Q: Which surface of the target does this minibinder cover? The target is a PhoU domain-containing protein from Sulfitobacter: MTSVKSTWPEVLHGVESELTHVETMARRVDKALASILVARGTLTQDQTAVFQEMDILIQTVEDLRNFAAHLKENIPEHQAFDITSALKVLRLDRVRDNLSQVKRDNLSDEGRVTLF

The binder starts as: PNVNAALVFVSLYIVREIRERIDDEQYKELRAFYDELLKDSKSAKTKEDYLEIFDKFINKVKEKGLATDEEVEEYRKQFEKFLDKGFASN

Folding the sequences together gives this model.
Amino acid sequence: MTSVKSTWPEVLHGVESELTHVETMARRVDKALASILVARGTLTQDQTAVFQEMDILIQTVEDLRNFAAHLKENIPEHQAFDITSALKVLRLDRVRDNLSQVKRDNLSDEGRVTLF
Amino acid sequence: PNVNAALVFVSLYIVREIRERIDDEQYKELRAFYDELLKDSKSAKTKEDYLEIFDKFINKVKEKGLATDEEVEEYRKQFEKFLDKGFASN
């Protein structure tokens, strides 16, 4: 991997974008959980606690997204810095690619949804 | 089945359903109504207590125009169904 350089606003934009993806996924999981619980028609204390934990999760992600967006708009941009070592701590390829701002030109990853 | 669990679940479900169609200022207001419901539920003991707490919450939602009259009635029916199931099952 060659050296990757980004400004603080670019890094924060990437973090904001990934938190938007996490928020979307969390809301879909939450809706599915709510539908299952509604269909069953009875609730345990453990099930209600999990549903409340999902609420905390969603609000946490919203807050972090808004915080990153606010910092992005208010941090003076001066010069790029090397983020290569920070990118190496990321285990998910999608997250690493998005934060490196690498454009994907490989259609095989997006042309077929053979993943589930 | 726990009546408090039904109150918390149904009211939070309503908050999240409304969240998708309101702005941030309206959401802040709606969240305050929900937080009040959670506070009141800590001292609730009877089925009537829980009904009063839910009515207080949903009436505030209605008074602030956060849901239509039809939606409010639908939410009340949803809560009553959960409440009835909770008391009917052992």
């Amino acid at each position: 991997m060659t050296s990757v350089k980004s400004t603080w606003p670019e890094v924060l934009h990437g973090v904001e974008s990934e938190l938007t993806h996490v928020e979307t996924m969390a809301r879909r999981v939450d809706k599915a959980l709510a539908s299952i619980l509604v269909a069953r028609g009875t609730l345990t204390q453990d099930q209600t606690a999990v549903f409340q934990e999902m609420d905390i999760l969603i609000q946490t992600v919203e807050d972090l997204r808004n915080f990153a967006a606010h910092l992005k708009e208010n941090i003076p941009e001066h010069q790029a810095f090397d983020i290569t070592s920070a990118l190496k701590v990321l285990r998910l390829d999608r997250v690493r690619d998005n934060l490196s701002q690498v454009k994907r030109d490989n259609l095989s990853d997006e042309g077929r949804v053979t993943l589930f | 089945p726990n009546v408090n669990a039904a109150l918390v679940f149904v009211s939070l479900y309503i908050v999240r359903e409304i969240r998708e169609r309101i702005d941030d200022e309206q959401y802040k207001e709606l969240r305050a109504f929900y937080d009040e419901l959670l506070k009141d539920s800590k001292s609730a003991k009877t089925k009537e207590d829980y009904l009063e707490i839910f009515d207080k919450f949903i009436n505030k939602v209605k008074e602030k125009g956060l849901a239509t009259d039809e939606e409010v009635e639908e939410y009340r029916k949803q809560f009553e169904k959960f409440l009835d199931k909770g008391f009917a099952s052992n």

A: A mostly helical patch, where the target's nonpolar Ala34, Leu37, Val38, Leu43 and Phe51 lie alongside its charged Asp30, Lys31 and Asp55. All structures and outcomes here are computed, not measured.

Q: Let's take swapped residues as the binder's and their partners as the target's. Val8 touches Thr48 and Gln52; Leu12 touches Phe51, Gln52 and Asp55. True or false: valine 8 to asparagine with leucine 12 to lysine strengthens binding.

A: False; predicted binding gets weaker. The mutant finds no reliable placement, perhaps because polar groups replace nonpolar packing.

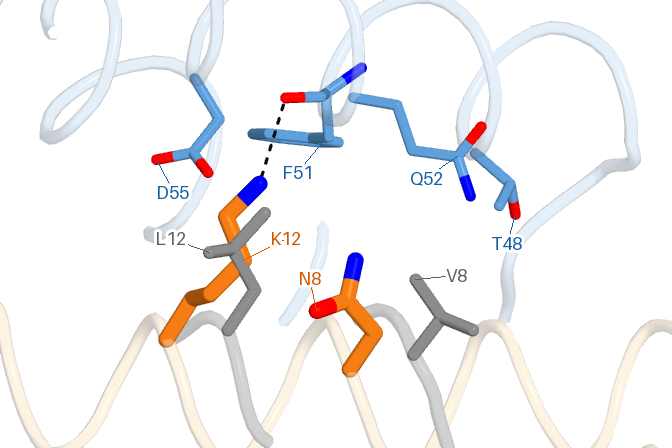
Valine 8 to asparagine and leucine 12 to lysine (old gray, new orange), with target Thr48, Phe51 and Asp55 (blue). These views use one predicted model apiece and draw its polar contacts as dashes; the text goes by what most predictions agree on, which may be fewer bonds.

Q: How would binding shift with just leucine 12 to tyrosine, at that Phe51 contact?

A: It would likely weaken. No clear binding mode emerges; the ring may be too bulky.

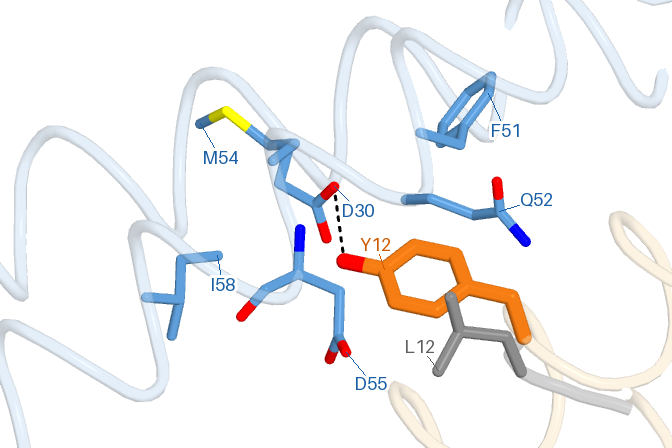
Leucine 12 to tyrosine, with target Phe51 and Asp55.

Q: Ser89 grazes Thr42. What's your verdict on serine 89 to glutamine?

A: Neutral; predicted binding is flat, so serine stays. Glutamine also only brushes Thr42, suggesting a peripheral position.

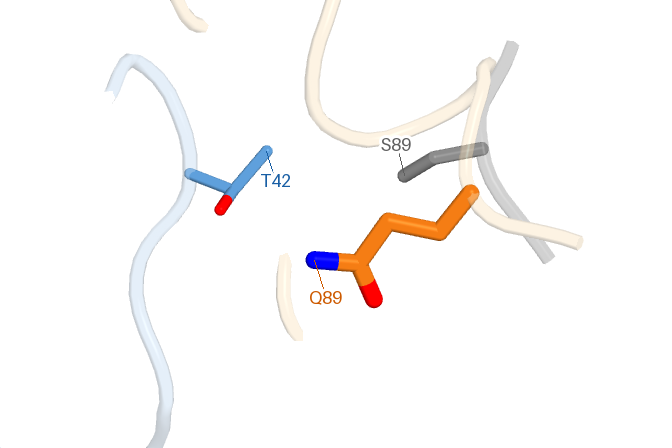
Serine 89 to glutamine, with target Thr42.

Q: Arg16 forms salt bridges with Asp30 and Asp55 and, like Leu12, meets Phe51. Is binding better or worse after leucine 12 to valine with arginine 16 to asparagine?

A: Worse, the prediction suggests. The docking becomes uncertain; the shorter side chains may not reach their partners.

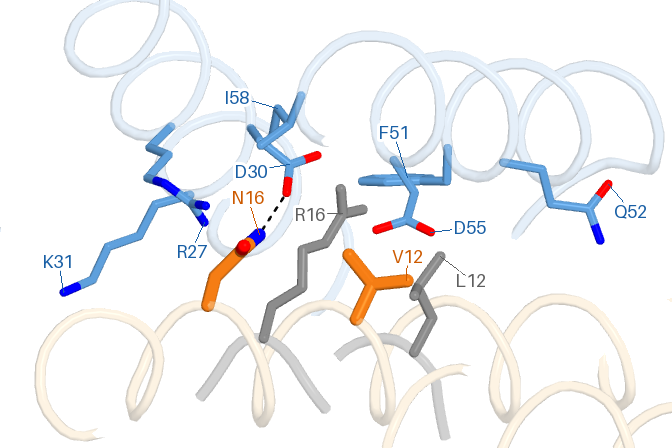
Leucine 12 to valine and arginine 16 to asparagine, with target Asp30, Phe51 and Asp55.

Q: Arg16 bridges those aspartates, while Gln78 has no lasting contact. True or false: arginine 16 to glutamine with glutamine 78 to leucine strengthens binding.

A: True, predicted binding improves greatly, and this becomes the baseline. Gln16 hydrogen-bonds to Asp30 and rests against Phe51, while Leu78 skims Val38. Binder Tyr13 and Phe82 gain Val38 and Thr42, respectively. Closer packing may outweigh the lost salt bridges, though neither swap can be credited alone.

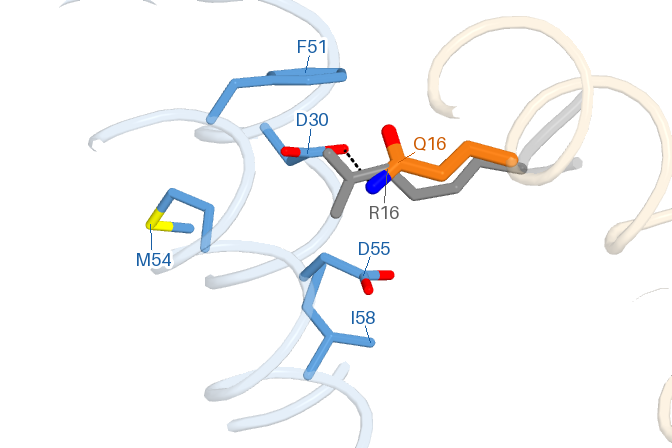
Arginine 16 to glutamine, with target Asp30, Phe51 and Asp55.

Q: Leu12 still meets Phe51, Gln52 and Asp55. How would leucine 12 to methionine shift binding?

A: It would likely weaken sharply. Methionine keeps the same partners, so the contacts don't explain the drop.

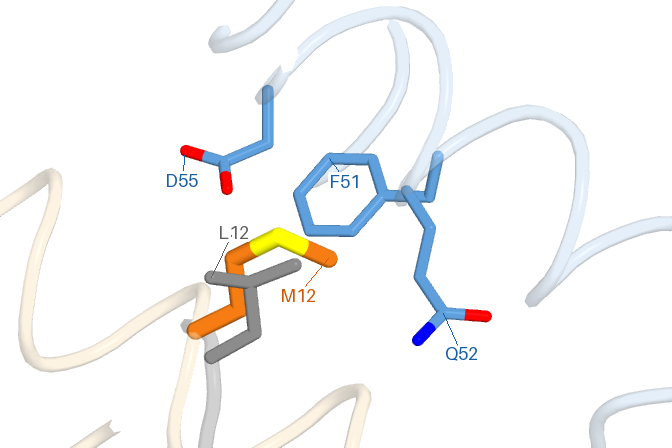
Leucine 12 to methionine, with target Phe51, Gln52 and Asp55.

Q: Phe9 nestles among Leu37, Val38, Leu43 and Phe51; Arg19 pairs with Glu62 but sits near positive Arg27. Your verdict on phenylalanine 9 to valine with arginine 19 to asparagine?

A: Unfavourable; predicted binding falls steeply. No convincing complex forms, possibly because valine underfills the nonpolar patch and a salt bridge goes.

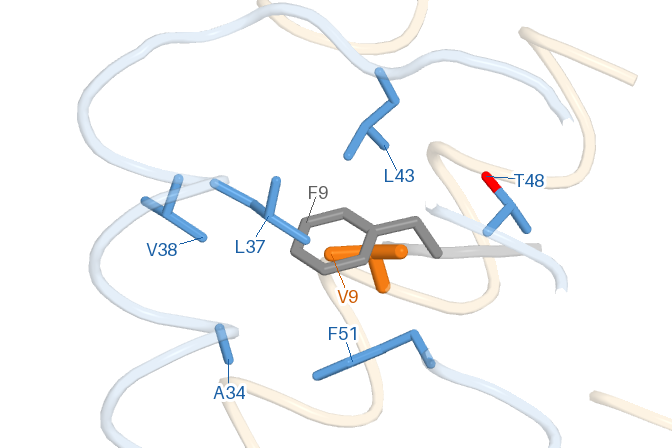
Phenylalanine 9 to valine, with target Val38, Leu43 and Phe51.

Q: Tyr13 covers Ala34 and Val38; Phe82 covers Val38 and the loop from Gly41 to Leu43. Better or worse after tyrosine 13 to glutamate with phenylalanine 82 to leucine?

A: Worse, as modelled. Glu13 keeps Ala34 but approaches negative Asp30, and Leu82 makes no lasting contact. Binder Gln16 trades Asp30 and Phe51 for Arg27, and binder Glu17 loses Lys31. Repulsion and lost packing could both contribute.

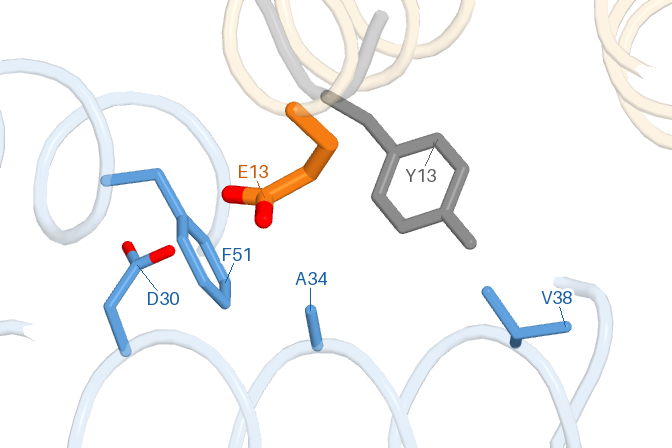
Tyrosine 13 to glutamate, with target Asp30 and Ala34.

Q: Phe9 and Leu12 share Phe51. True or false: phenylalanine 9 to valine with leucine 12 to phenylalanine strengthens binding.

A: False; predicted binding gets far weaker. The binder's placement is unresolved, suggesting a ring at 12 cannot replace one at 9.

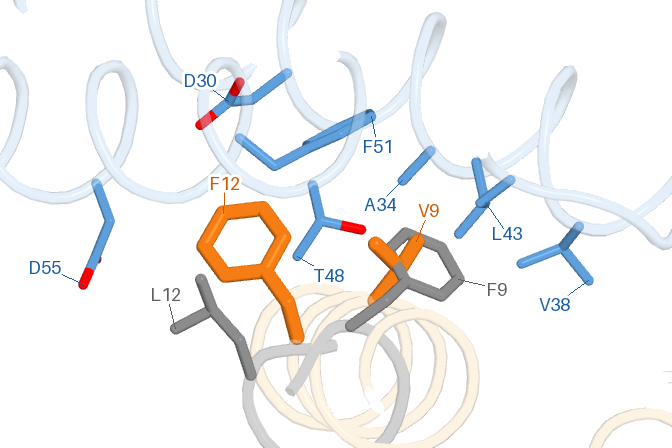
Phenylalanine 9 to valine and leucine 12 to phenylalanine, with target Val38 and Phe51.

Q: Lys85 just brushes Arg40, Gly41 and Thr42. How would lysine 85 to asparagine shift binding?

A: It would probably strengthen, and this mutant becomes the baseline. Asn85 hydrogen-bonds to Gly41's backbone and lies against Gly41 and Thr42. A short amide seems to suit this loop.

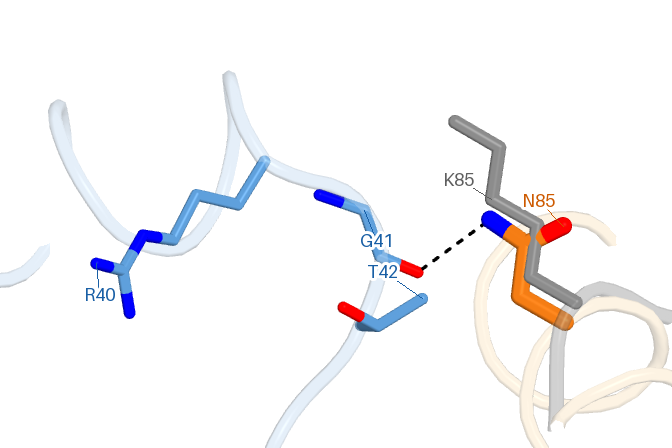
Lysine 85 to asparagine, with target Gly41 and Thr42.

Q: Pro1 makes a backbone hydrogen bond to Gln45; Ile18 has no regular partner. Your verdict on proline 1 to serine with isoleucine 18 to valine?

A: Neutral; expected binding is flat, and neither is kept. Val18 stays uninvolved and the bond survives, presumably because it needs no particular side chain.

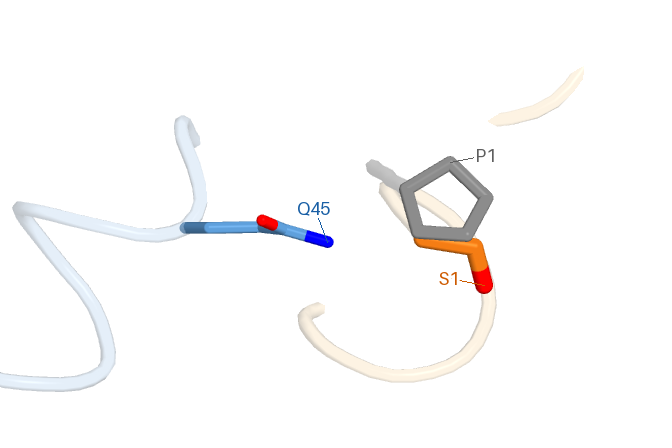
Proline 1 to serine, with target Gln45.

Q: Leu12 adjoins Phe51 and Asp55; Glu17 pairs with Lys31. Better or worse after leucine 12 to arginine with glutamate 17 to glutamine?

A: Far worse, by prediction. Arg12 keeps Phe51 and forms salt bridges with Asp30 and Asp55, but Gln17 loses Lys31. Binder Gln16 loses Phe51 and Asp55, and binder Ala5 its hydrogen bond to Thr48. Arginine may gain partners at its neighbours' expense.

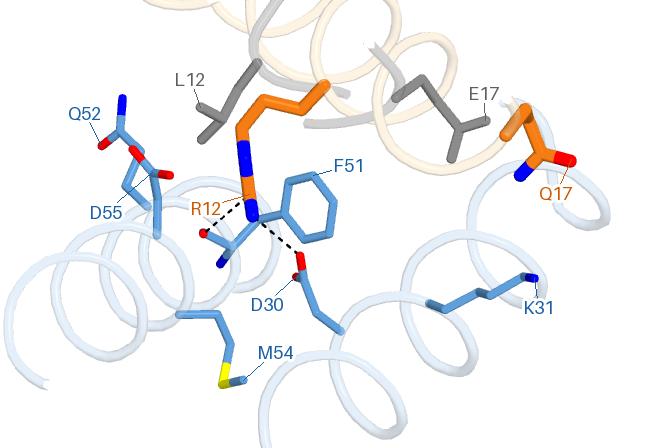
Leucine 12 to arginine and glutamate 17 to glutamine, with target Asp30, Lys31 and Asp55.

Q: Leu12 leans on Phe51, and Arg19 pairs with Glu62. True or false: leucine 12 to arginine with arginine 19 to tyrosine strengthens binding.

A: False; modelled binding gets much weaker. No dependable arrangement appears, perhaps reflecting disrupted packing and a lost charge pair.

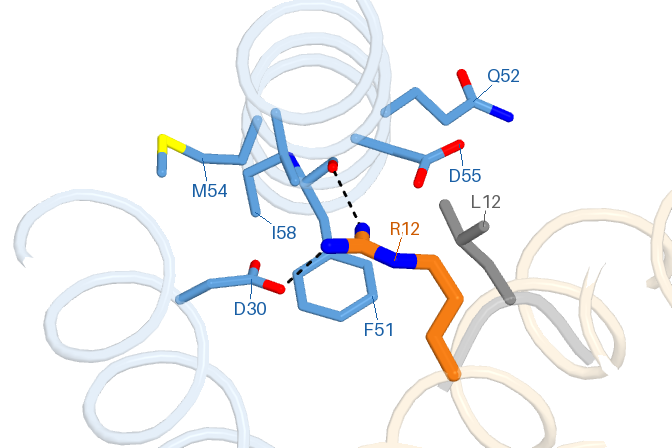
Leucine 12 to arginine, with target Phe51 and Asp55.

Q: Ala6 grazes Leu43; Gln16 now hydrogen-bonds to Asp30 and Asp55 beside Phe51. How would alanine 6 to tyrosine with glutamine 16 to tyrosine shift binding?

A: It would likely weaken greatly. Tyr6 meets Thr42 and Leu43, and Tyr16 keeps glutamine's partners, yet binder Leu12 loses Gln52. The contacts hardly explain this, though crowding is possible.

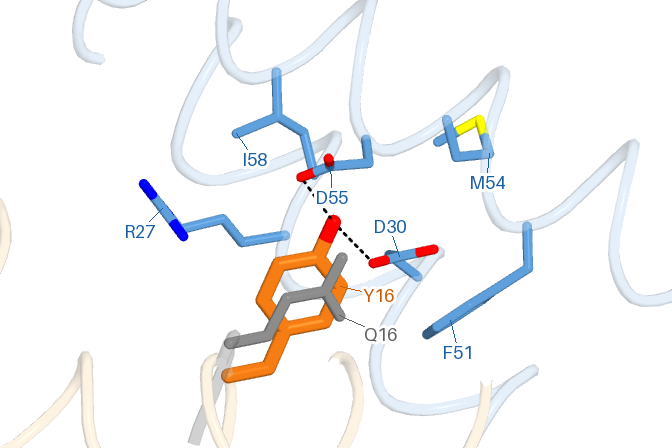
Glutamine 16 to tyrosine, with target Asp30, Phe51 and Asp55.

Q: Arg31 pairs with Asp55 and touches Gln59; Phe82 covers Val38 and the loop. Your verdict on arginine 31 to histidine with phenylalanine 82 to threonine?

A: Unfavourable; computed binding drops heavily. The mutant has no well-defined position, plausibly because separate supports shrink together.

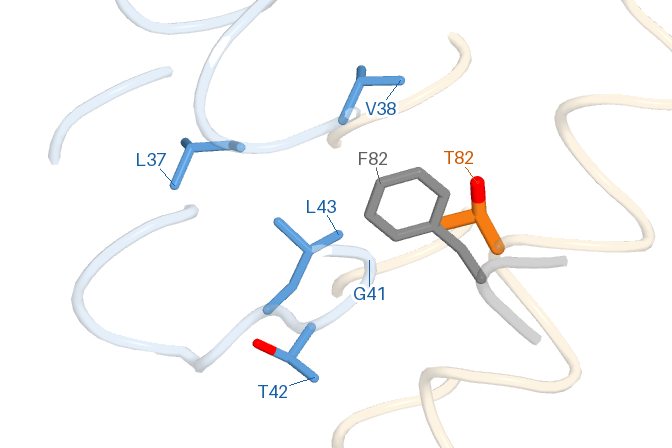
Phenylalanine 82 to threonine, with target Val38, Gly41 and Leu43.

Q: Pro1 has its backbone bond to Gln45, while Gly86 lacks a stable contact. Better or worse after proline 1 to serine with glycine 86 to alanine?

A: Better, as predicted, and both enter the baseline. Ser1 only skims Gln45 and Ala86 gains no partner, so contacts offer no explanation. Alanine may steady its helix, but its effect isn't isolated.

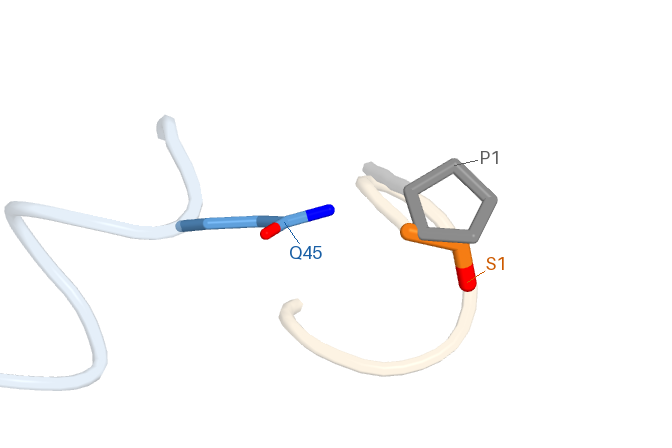
Proline 1 to serine, with target Gln45.

Q: Val8 rests on Thr48 and Gln52. True or false: valine 8 to isoleucine strengthens binding.

A: False; predicted binding is essentially unchanged, so valine stays. Isoleucine meets the same residues, its extra carbon apparently adding little.

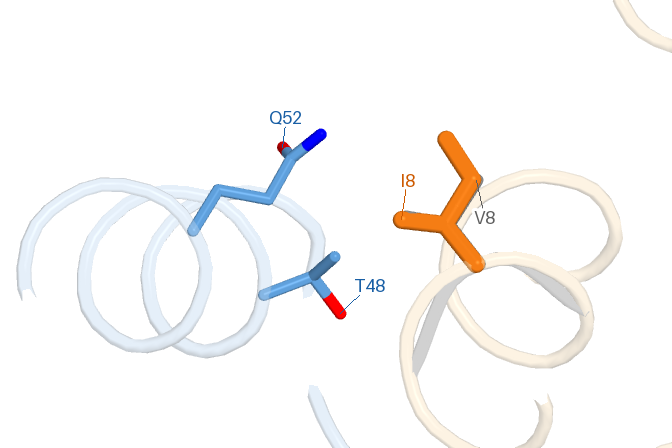
Valine 8 to isoleucine, with target Thr48 and Gln52.

Q: Gln16 reaches both aspartates and Phe51; Phe82 spans Val38 and the loop. How would glutamine 16 to asparagine with phenylalanine 82 to leucine shift binding?

A: It would likely weaken. Asn16 retains only Asp30 and Leu82 only Gly41, although binder Asn85 regains packing against Gly41. Both replacements may be too small.

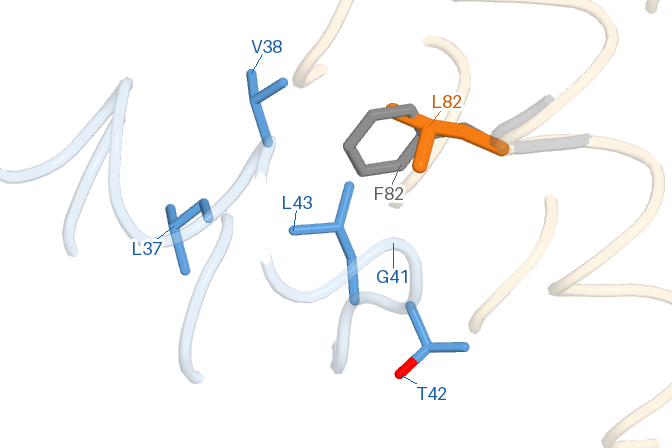
Phenylalanine 82 to leucine, with target Val38, Gly41 and Leu43.

Q: Leu12 and Gln16 share Phe51 and Asp55. Your verdict on leucine 12 to valine with glutamine 16 to valine?

A: Unfavourable; predicted binding plunges. Val12 misses Gln52, and Val16 scarcely reaches the aspartates. Binder Leu78 settles against Val38, but binder Ala5 loses its Thr48 bond. Valine's short reach and lack of a hydrogen-bonding side chain probably matter.

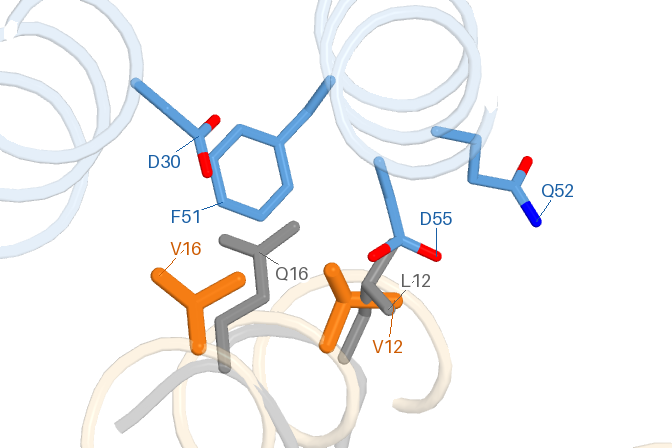
Leucine 12 to valine and glutamine 16 to valine, with target Asp30, Phe51 and Asp55.

Q: Which design comes out best overall?

A: The one carrying proline 1 to serine, arginine 16 to glutamine, glutamine 78 to leucine, lysine 85 to asparagine and glycine 86 to alanine. Its interface is confidently modelled, and its predicted binding far exceeds the start's: SNVNAALVFVSLYIVQEIRERIDDEQYKELRAFYDELLKDSKSAKTKEDYLEIFDKFINKVKEKGLATDEEVEEYRKLFEKFLDNAFASN

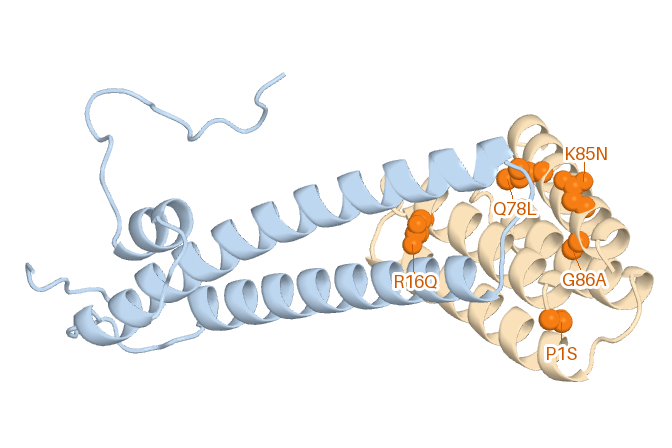
The final complex, with the target pale blue, the binder pale orange and changed side chains as orange spheres.

Q: So what does this target want from a binder?

A: The predictions favour closely fitted nonpolar side chains: binder Phe9 and Tyr13 over target Ala34, Val38 and Phe51, and binder Leu12 against Phe51. Position 12 looks particular about shape, since tyrosine or even methionine alone fares worse, whereas position 8 accepts valine or isoleucine.

At the target's loop, they favour binder Asn85 bonding to Gly41's backbone, beside an aromatic binder Phe82. Facing the charged residues, they favour binder Gln16 reaching Asp30 and Asp55, with binder Glu17, Arg19 and Arg31 pairing with Lys31, Glu62 and Asp55, respectively. Apart from positions 8, 12 and 85, these preferences rest on combined swaps.

They argue against replacing Leu12, shrinking the aromatic side chains or placing an acid near target Asp30. Extra salt bridges alone don't guarantee better predicted binding.